# Mutating a 75-residue minibinder against a DUF6916 domain protein

The target was a DUF6916 domain-containing protein from the Rhizobium/Agrobacterium group: MTFDLSTLNASMFQANIGADFQLVDGSGAEISVRLIECRENPKGAMPGAGRIPFSLSLEAQSETPPSFHWGHVSLLHPDQPGVGPVYATRILNPASPDRALYQIVLS

The starting binder was: MSKEERLEEAKKKGREAIEEAVKKYKNKKEIYKNYLVILNIAAEAATGGKEVSKDEAEKRYEAFKDILLEIIKKL

Folding the sequences together gives this model.
Amino acid sequence: MTFDLSTLNASMFQANIGADFQLVDGSGAEISVRLIECRENPKGAMPGAGRIPFSLSLEAQSETPPSFHWGHVSLLHPDQPGVGPVYATRILNPASPDRALYQIVLS
Amino acid sequence: MSKEERLEEAKKKGREAIEEAVKKYKNKKEIYKNYLVILNIAAEAATGGKEVSKDEAEKRYEAFKDILLEIIKKL
């Protein structure tokens, strides 16, 4: 799927906090995740960019952490067009240390 | 390794990745059009080993953005 990632903004995801998504890697492997936070970071903005950068925090729903640690993924939701490919990386999850937490940054 | 040391290592790896990535574009205009891709290349190059916190990851993207701008100014 090819589309302009620069048209995405944080407000498109705020209503979906708590919703389940799928992360899908290039092999087609799927990870069920829940969007737990959408956070803007204006300090990351490129001059002249028409969008405030934001990040999505996506918590894996599996009790056993998936083997995926970083790479490009598609982020899929049943009621919305998919987003991707985007870079996702595993980050620390202090609130739920036994569950993998992934971050996607849309600069 | 301290948070400061991890950030400096990430900046070094990110800088190297950005310097190589910008060579693939014809001019500054094309670099600006593709900055999301270039910043993600830097993030991927800096990724490895131990997971970092959400805040630390965001500071990396801030730094990569500043590094990209510095490199663009020198072209």

The site spanned several target strands, carrying Arg39, Trp70, Tyr87, Arg90 and Val105, and the loops around Met46 and Leu92. The binder met it with helix 2, helix 3 and the loop between them. All structures and outcomes here were computed, and none was measured in an experiment.

Each step was compared with the parent sequence, meaning the best design up to that point. Mutations always refer to the binder.

## Step 1: Glu51→Tyr/Glu58→Ile

Glu51→Tyr/Glu58→Ile, in the loop and helix 3, came out far behind in the prediction. The two glutamates had formed salt bridges with target Arg90 and Arg39, respectively. The variant could not be placed reliably, and although losing those charge pairs was a plausible cause, this step could not separate them.

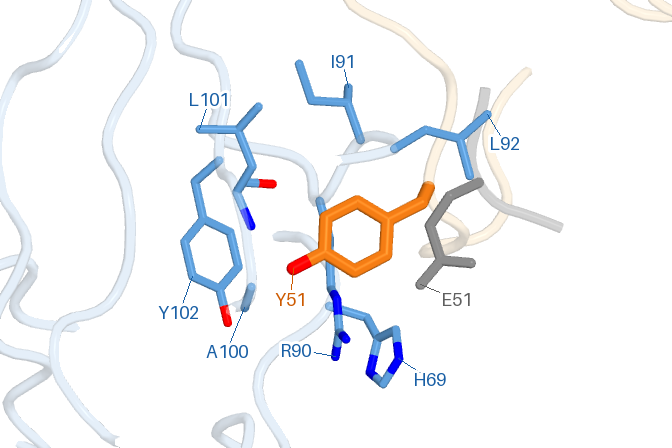
Glu51→Tyr laid onto the parent's pose near target His69, Arg90 and Leu92, with the old side chain gray, the new one orange and target residues blue. These views use one predicted model apiece and draw its polar contacts as dashes; the text goes by what most predictions agree on, which may be fewer bonds.

## Step 2: Glu51→Asp/Ser53→Asn

With the loop mutations Glu51→Asp/Ser53→Asn, the modelled interaction got weaker. Binder Glu51 had lain along target Arg90, Ile91 and Leu92, while binder Ser53 only grazed that leucine. The shorter aspartate may have reached the arginine less well, but there was no trustworthy pose in which to check.

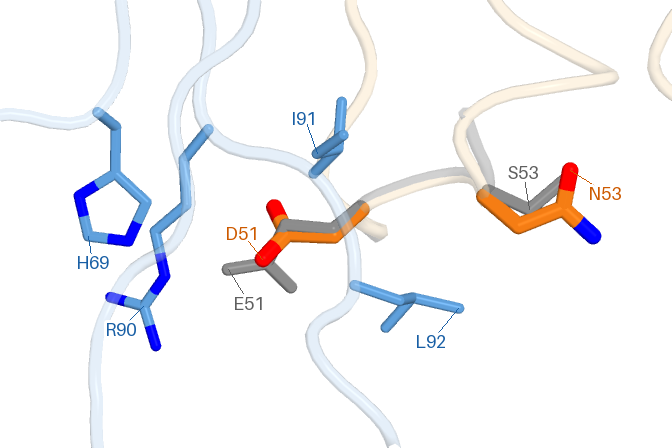
Glu51→Asp/Ser53→Asn beside target His69, Arg90, Ile91 and Leu92.

## Step 3: Lys65→Tyr/Leu69→Tyr

Lys65→Tyr/Leu69→Tyr on helix 3 weakened the modelled interaction greatly. Binder Lys65 had hydrogen-bonded to the backbone of target Lys43 and rested against Gly44, Ala45 and Met46, while binder Leu69 touched target Met46 and Pro47. Two aromatic rings were perhaps too bulky for this target loop, though their positions remained uncertain.

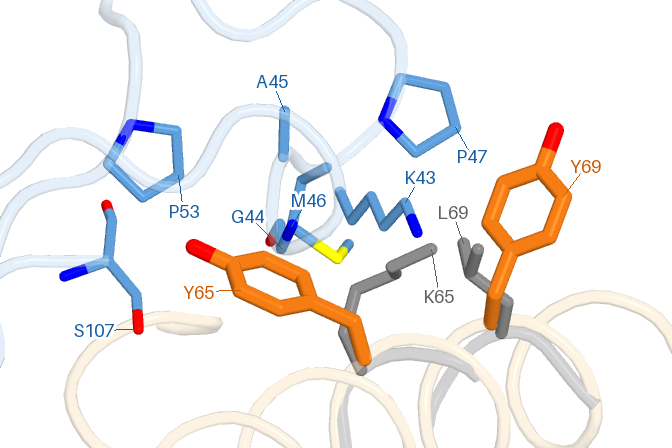
Lys65→Tyr/Leu69→Tyr laid onto the parent's pose, with target Lys43 through Pro47.

## Step 4: Leu39→Trp/Lys65→Leu

The prediction put Leu39→Trp/Lys65→Leu far behind the parent sequence. Binder Leu39, on helix 2, had only brushed target Ser107, and a leucine at 65 could not supply lysine's hydrogen bond. No dependable complex emerged, and either mutation could have been responsible.

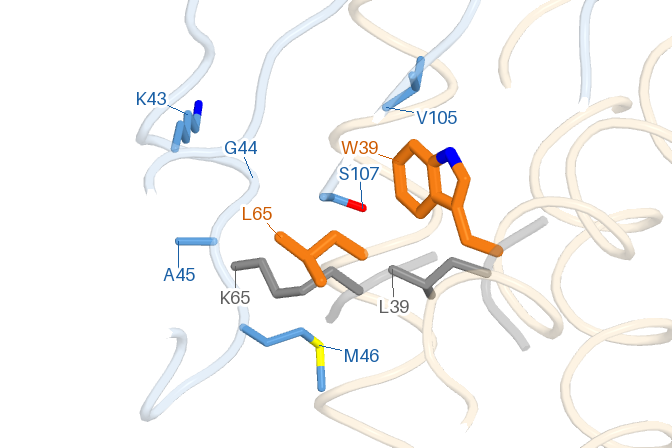
Leu39→Trp/Lys65→Leu near target Lys43, Met46, Val105 and Ser107.

## Step 5: Leu39→Tyr

Leu39→Tyr alone made the modelled interaction much weaker. The leucine had little target contact to lose, and the variant had no settled placement, so contacts did not explain the result. One possibility was that this position lacked room for an aromatic ring.

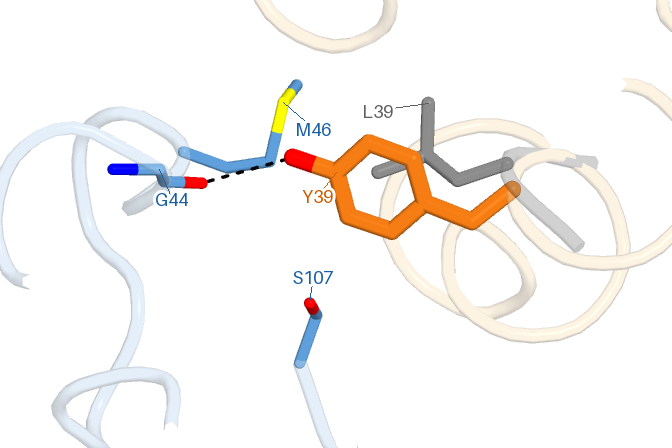
Leu39→Tyr with target Gly44, Met46 and Ser107.

## Step 6: Tyr35→Met

Tyr35→Met, on helix 2, fell far behind in the prediction. The tyrosine had leaned against target Met46 and Ser107 and hydrogen-bonded to the backbone of that serine, the target's last residue. Methionine offered hydrophobic surface but no donor group, which may explain why the variant found no convincing pose.

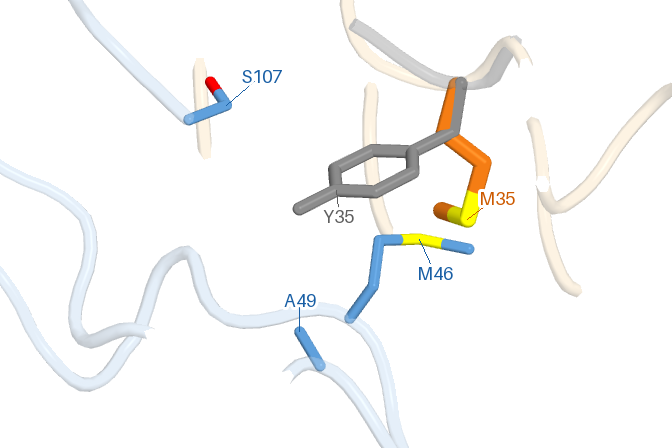
Tyr35→Met laid onto the parent's pose beside target Met46, Ala49 and Ser107.

## Step 7: Thr47→Val/Lys54→Ala

Thr47→Val/Lys54→Ala came out ahead in the prediction and became the parent sequence. In the binder loop, valine kept threonine's contact with target Trp70 but gave up its hydrogen bond to target Tyr87.

On helix 3, Lys54 had made a salt bridge with target Glu37 and a hydrogen bond with target Ser57, but it also sat near the positive charge of target Arg39. Alanine made only glancing contacts. Relief of that repulsion may have outweighed the lost bonds, although neither mutation was tested alone.

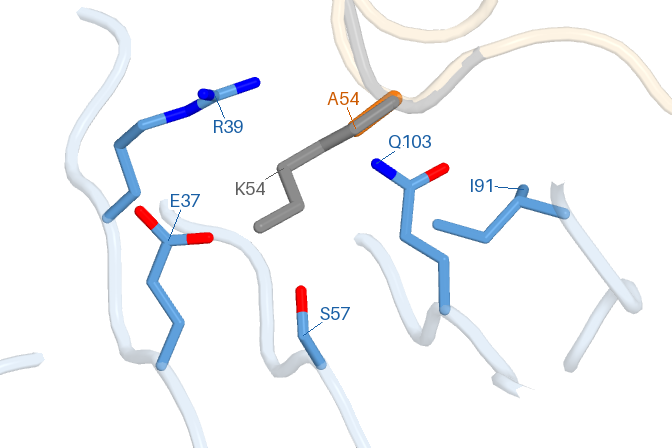
Lys54→Ala among target Glu37, Arg39, Ser57, Ile91 and Gln103.

## Step 8: Tyr35→Glu

After Tyr35→Glu, the modelled interaction was weaker. Glutamate still touched target Met46, but lost tyrosine's contacts with target Ala49 and Ser107, including the backbone hydrogen bond. As with methionine, the missing donor was a likely factor.

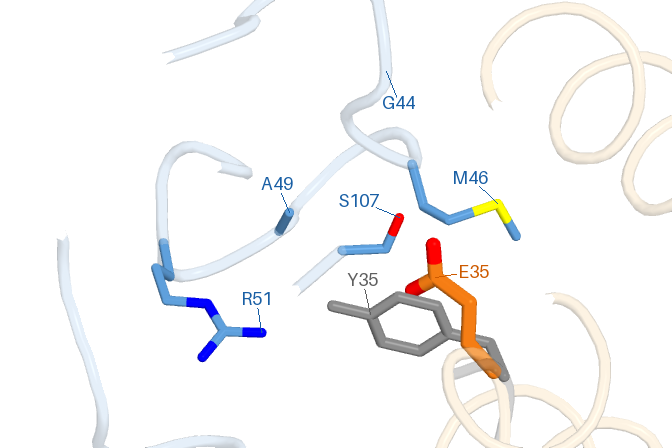
Tyr35→Glu near target Met46, Ala49, Arg51 and Ser107.

## Step 9: Glu51→Tyr

Glu51→Tyr, this time by itself, strengthened the modelled interaction and was carried forward. Tyrosine stayed against target Arg90, Ile91 and Leu92, and exchanged the salt bridge for hydrogen bonds to target His69 and Arg90. A ring with a polar tip apparently suited this patch. That cast suspicion on Glu58→Ile in step 1, though the parent sequence had since changed.

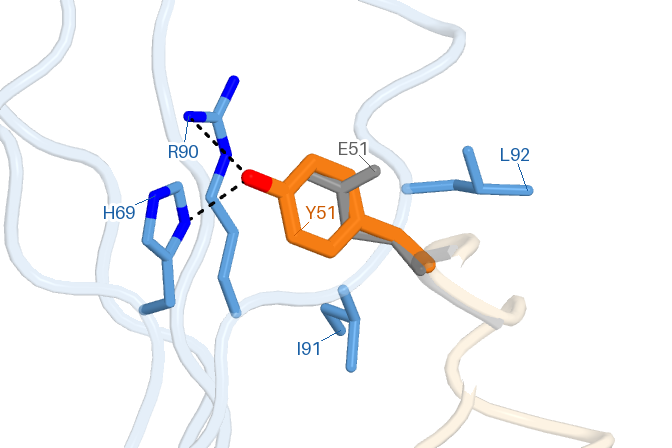
Glu51→Tyr with target His69, Arg90, Ile91 and Leu92.

## Step 10: Leu69→Tyr

Leu69→Tyr left the design far behind in the prediction. Tyrosine met the same target residues as leucine, Met46 and Pro47, while binder Glu58 shifted from target Asn41 to target Ser55. These changes hardly accounted for so large a drop, and the ring may simply have fitted less well.

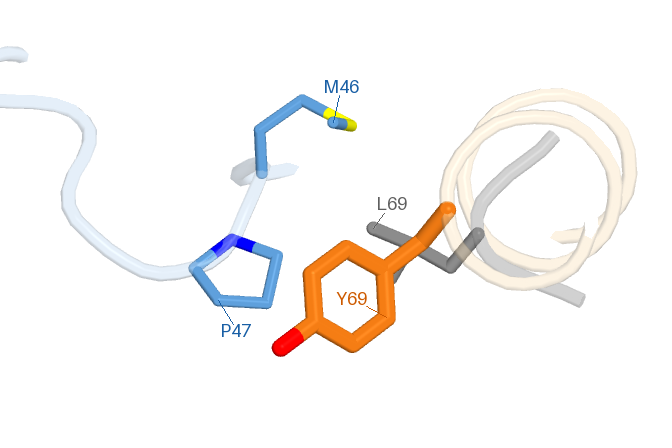
Leu69→Tyr next to target Met46 and Pro47.

## Step 11: Lys50→Tyr

With Lys50→Tyr in the loop, the modelled interaction got stronger, and the mutation joined the parent sequence. Neither side chain touched the target consistently, so contacts offered no explanation. An effect on loop shape or local charge was conceivable.

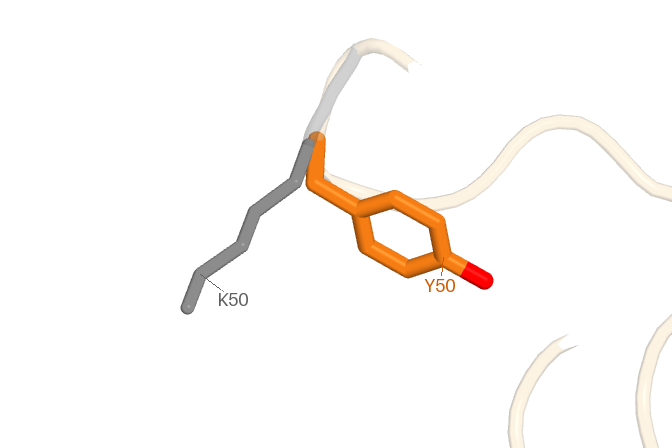
Lys50→Tyr, with no target residue close enough to be drawn.

## Step 12: Tyr35→Glu/Asn40→His

The helix 2 pair Tyr35→Glu/Asn40→His gave a much weaker modelled interaction. Histidine kept asparagine's contact with target Tyr87 and added a hydrogen bond to the backbone of target Val105, while glutamate again lost hold of target Ser107. The new bond did not rescue the pair, and histidine's own effect remained unknown.

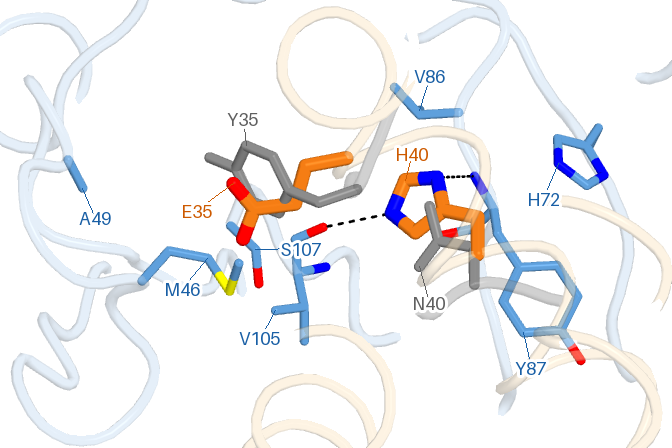
Tyr35→Glu/Asn40→His near target Met46, Tyr87, Val105 and Ser107.

## Step 13: Lys65→Ala

Lys65→Ala finished far behind the parent sequence in the prediction. Alanine retained contact with target Met46 but lost target Gly44, Ala45 and the hydrogen bond to the Lys43 backbone. New contacts from binder Ala43 and Ala54 did not compensate. Lysine's length and its amine both seemed useful along this target loop.

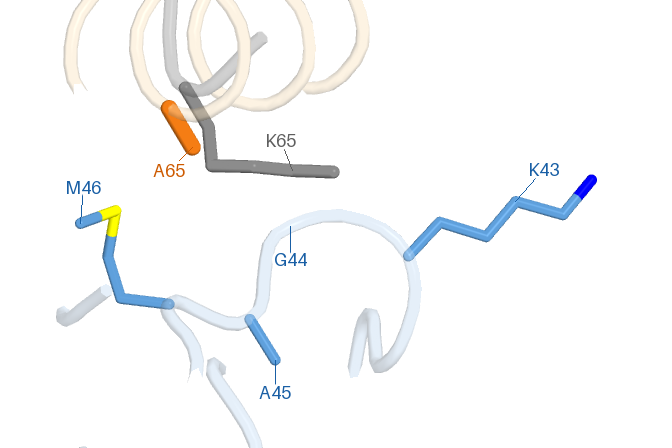
Lys65→Ala beside target Lys43, Gly44, Ala45 and Met46.

## Step 14: Gly48→Thr/Glu58→Ser

Gly48→Thr/Glu58→Ser sharply weakened the modelled interaction. Binder loop position 48 only skimmed target Trp70 both before and after. Serine at 58 lost the salt bridge to target Arg39 and scarcely reached target Asn41 and Gln103. The bridge was the obvious suspect, but replacing a glycine could also have strained the loop.

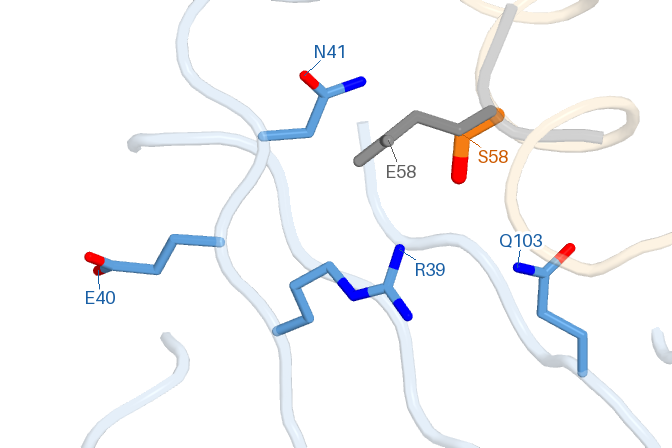
Glu58→Ser with target Arg39, Glu40, Asn41 and Gln103.

## Step 15: Glu58→Lys

Glu58→Lys came out far behind in the prediction. It put a positive charge where glutamate had paired with target Arg39, and the binder no longer had a well-defined placement. Together with the isoleucine and serine variants, this single mutation suggested that the acid at 58 mattered.

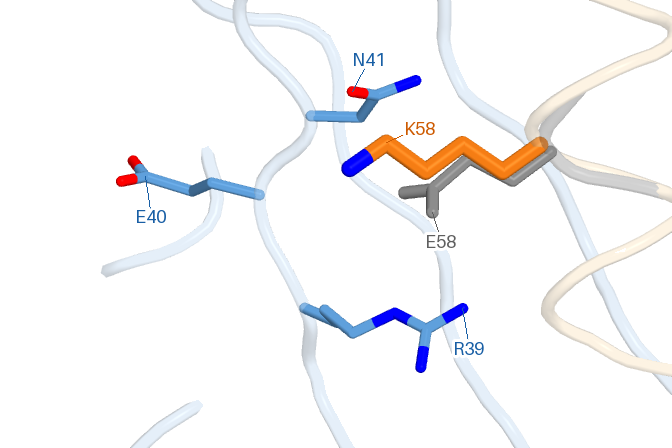
Glu58→Lys laid onto the parent's pose near target Arg39, Glu40 and Asn41.

## Step 16: Leu36→Gln

Leu36→Gln, on helix 2, moved ahead in the prediction and was kept. Glutamine preserved leucine's contacts with target Leu5 and Leu106, and added hydrogen bonds to target Arg51 and the backbones of target Val105 and Ser107. Its amide probably satisfied polar groups that leucine could only cover.

Elsewhere, binder Tyr35 gained a hydrogen bond to target Arg51 and binder Glu58 one to target Ser55, while binder Glu62 let go of target Asn41 and Lys43.

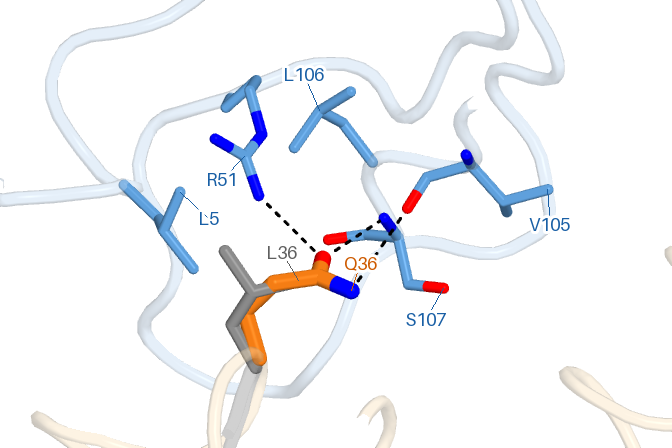
Leu36→Gln among target Leu5, Arg51, Val105, Leu106 and Ser107.

## Step 17: Tyr35→Arg

Tyr35→Arg came out about level in the prediction, so the parent sequence kept its tyrosine. Arginine maintained the contact with target Met46 and the hydrogen bond to the backbone of target Ser107, supporting the idea that this position needed a long donor. It also brought a like charge close to target Arg51, which lost its bond to binder Gln36. A new hydrogen bond from binder Tyr32 to the backbone of target Pro47 may have helped offset that.

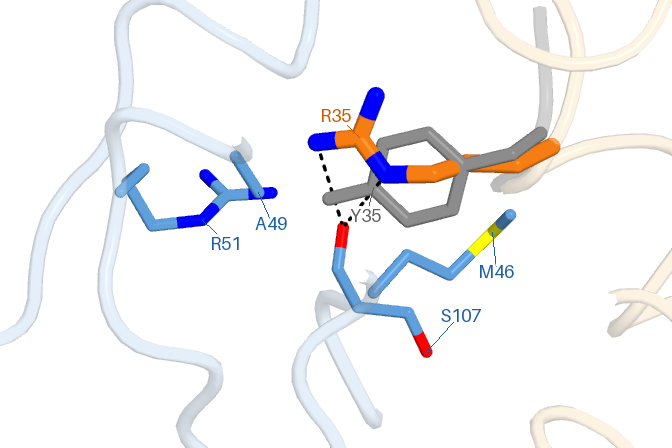
Tyr35→Arg beside target Met46, Ala49, Arg51 and Ser107.

## The resulting design and what this target wants

The best design carried Leu36→Gln/Thr47→Val/Lys50→Tyr/Glu51→Tyr/Lys54→Ala. It came out far ahead of the start in the prediction, with a confidently modelled interface.

Its sequence was: MSKEERLEEAKKKGREAIEEAVKKYKNKKEIYKNYQVILNIAAEAAVGGYYVSADEAEKRYEAFKDILLEIIKKL

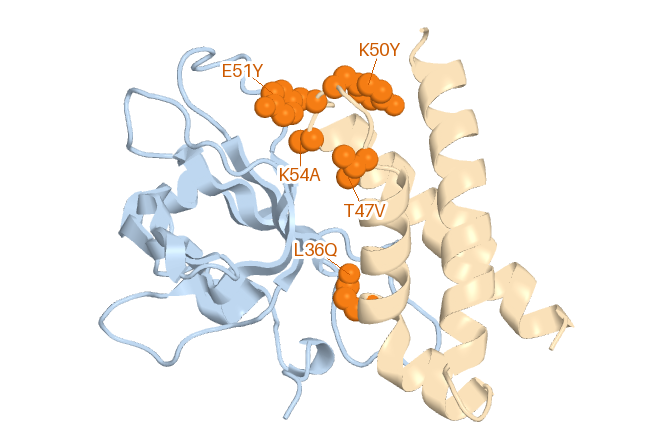
The whole final complex, with the target pale blue, the binder pale orange and the side chains that differ from the start as orange spheres.

On helix 2, the predictions favored side chains that could both pack and donate hydrogen bonds around the target's C-terminus: tyrosine or arginine at binder position 35, and glutamine at 36. Binder Asn40, Ala43 and Glu44 covered target Tyr87.

In the loop, they favored tyrosine at 51, reaching target His69 and Arg90, beside a backbone hydrogen bond between binder Val52 and target Leu92. Tyrosine at 50 helped for no evident reason. Valine at 47, against target Trp70, and alanine at 54 on helix 3 were favored as a pair.

Further along helix 3, the predictions favored glutamate at 58, which joined binder Asp55 in pairing with target Arg39, along with lysine at 65 and leucine at 69 against the target's Met46 loop. They disfavored aromatic rings at binder positions 39 and 69, side chains without a donor at 35, shortening the lysine at 65, and a positive charge at 58 facing target Arg39.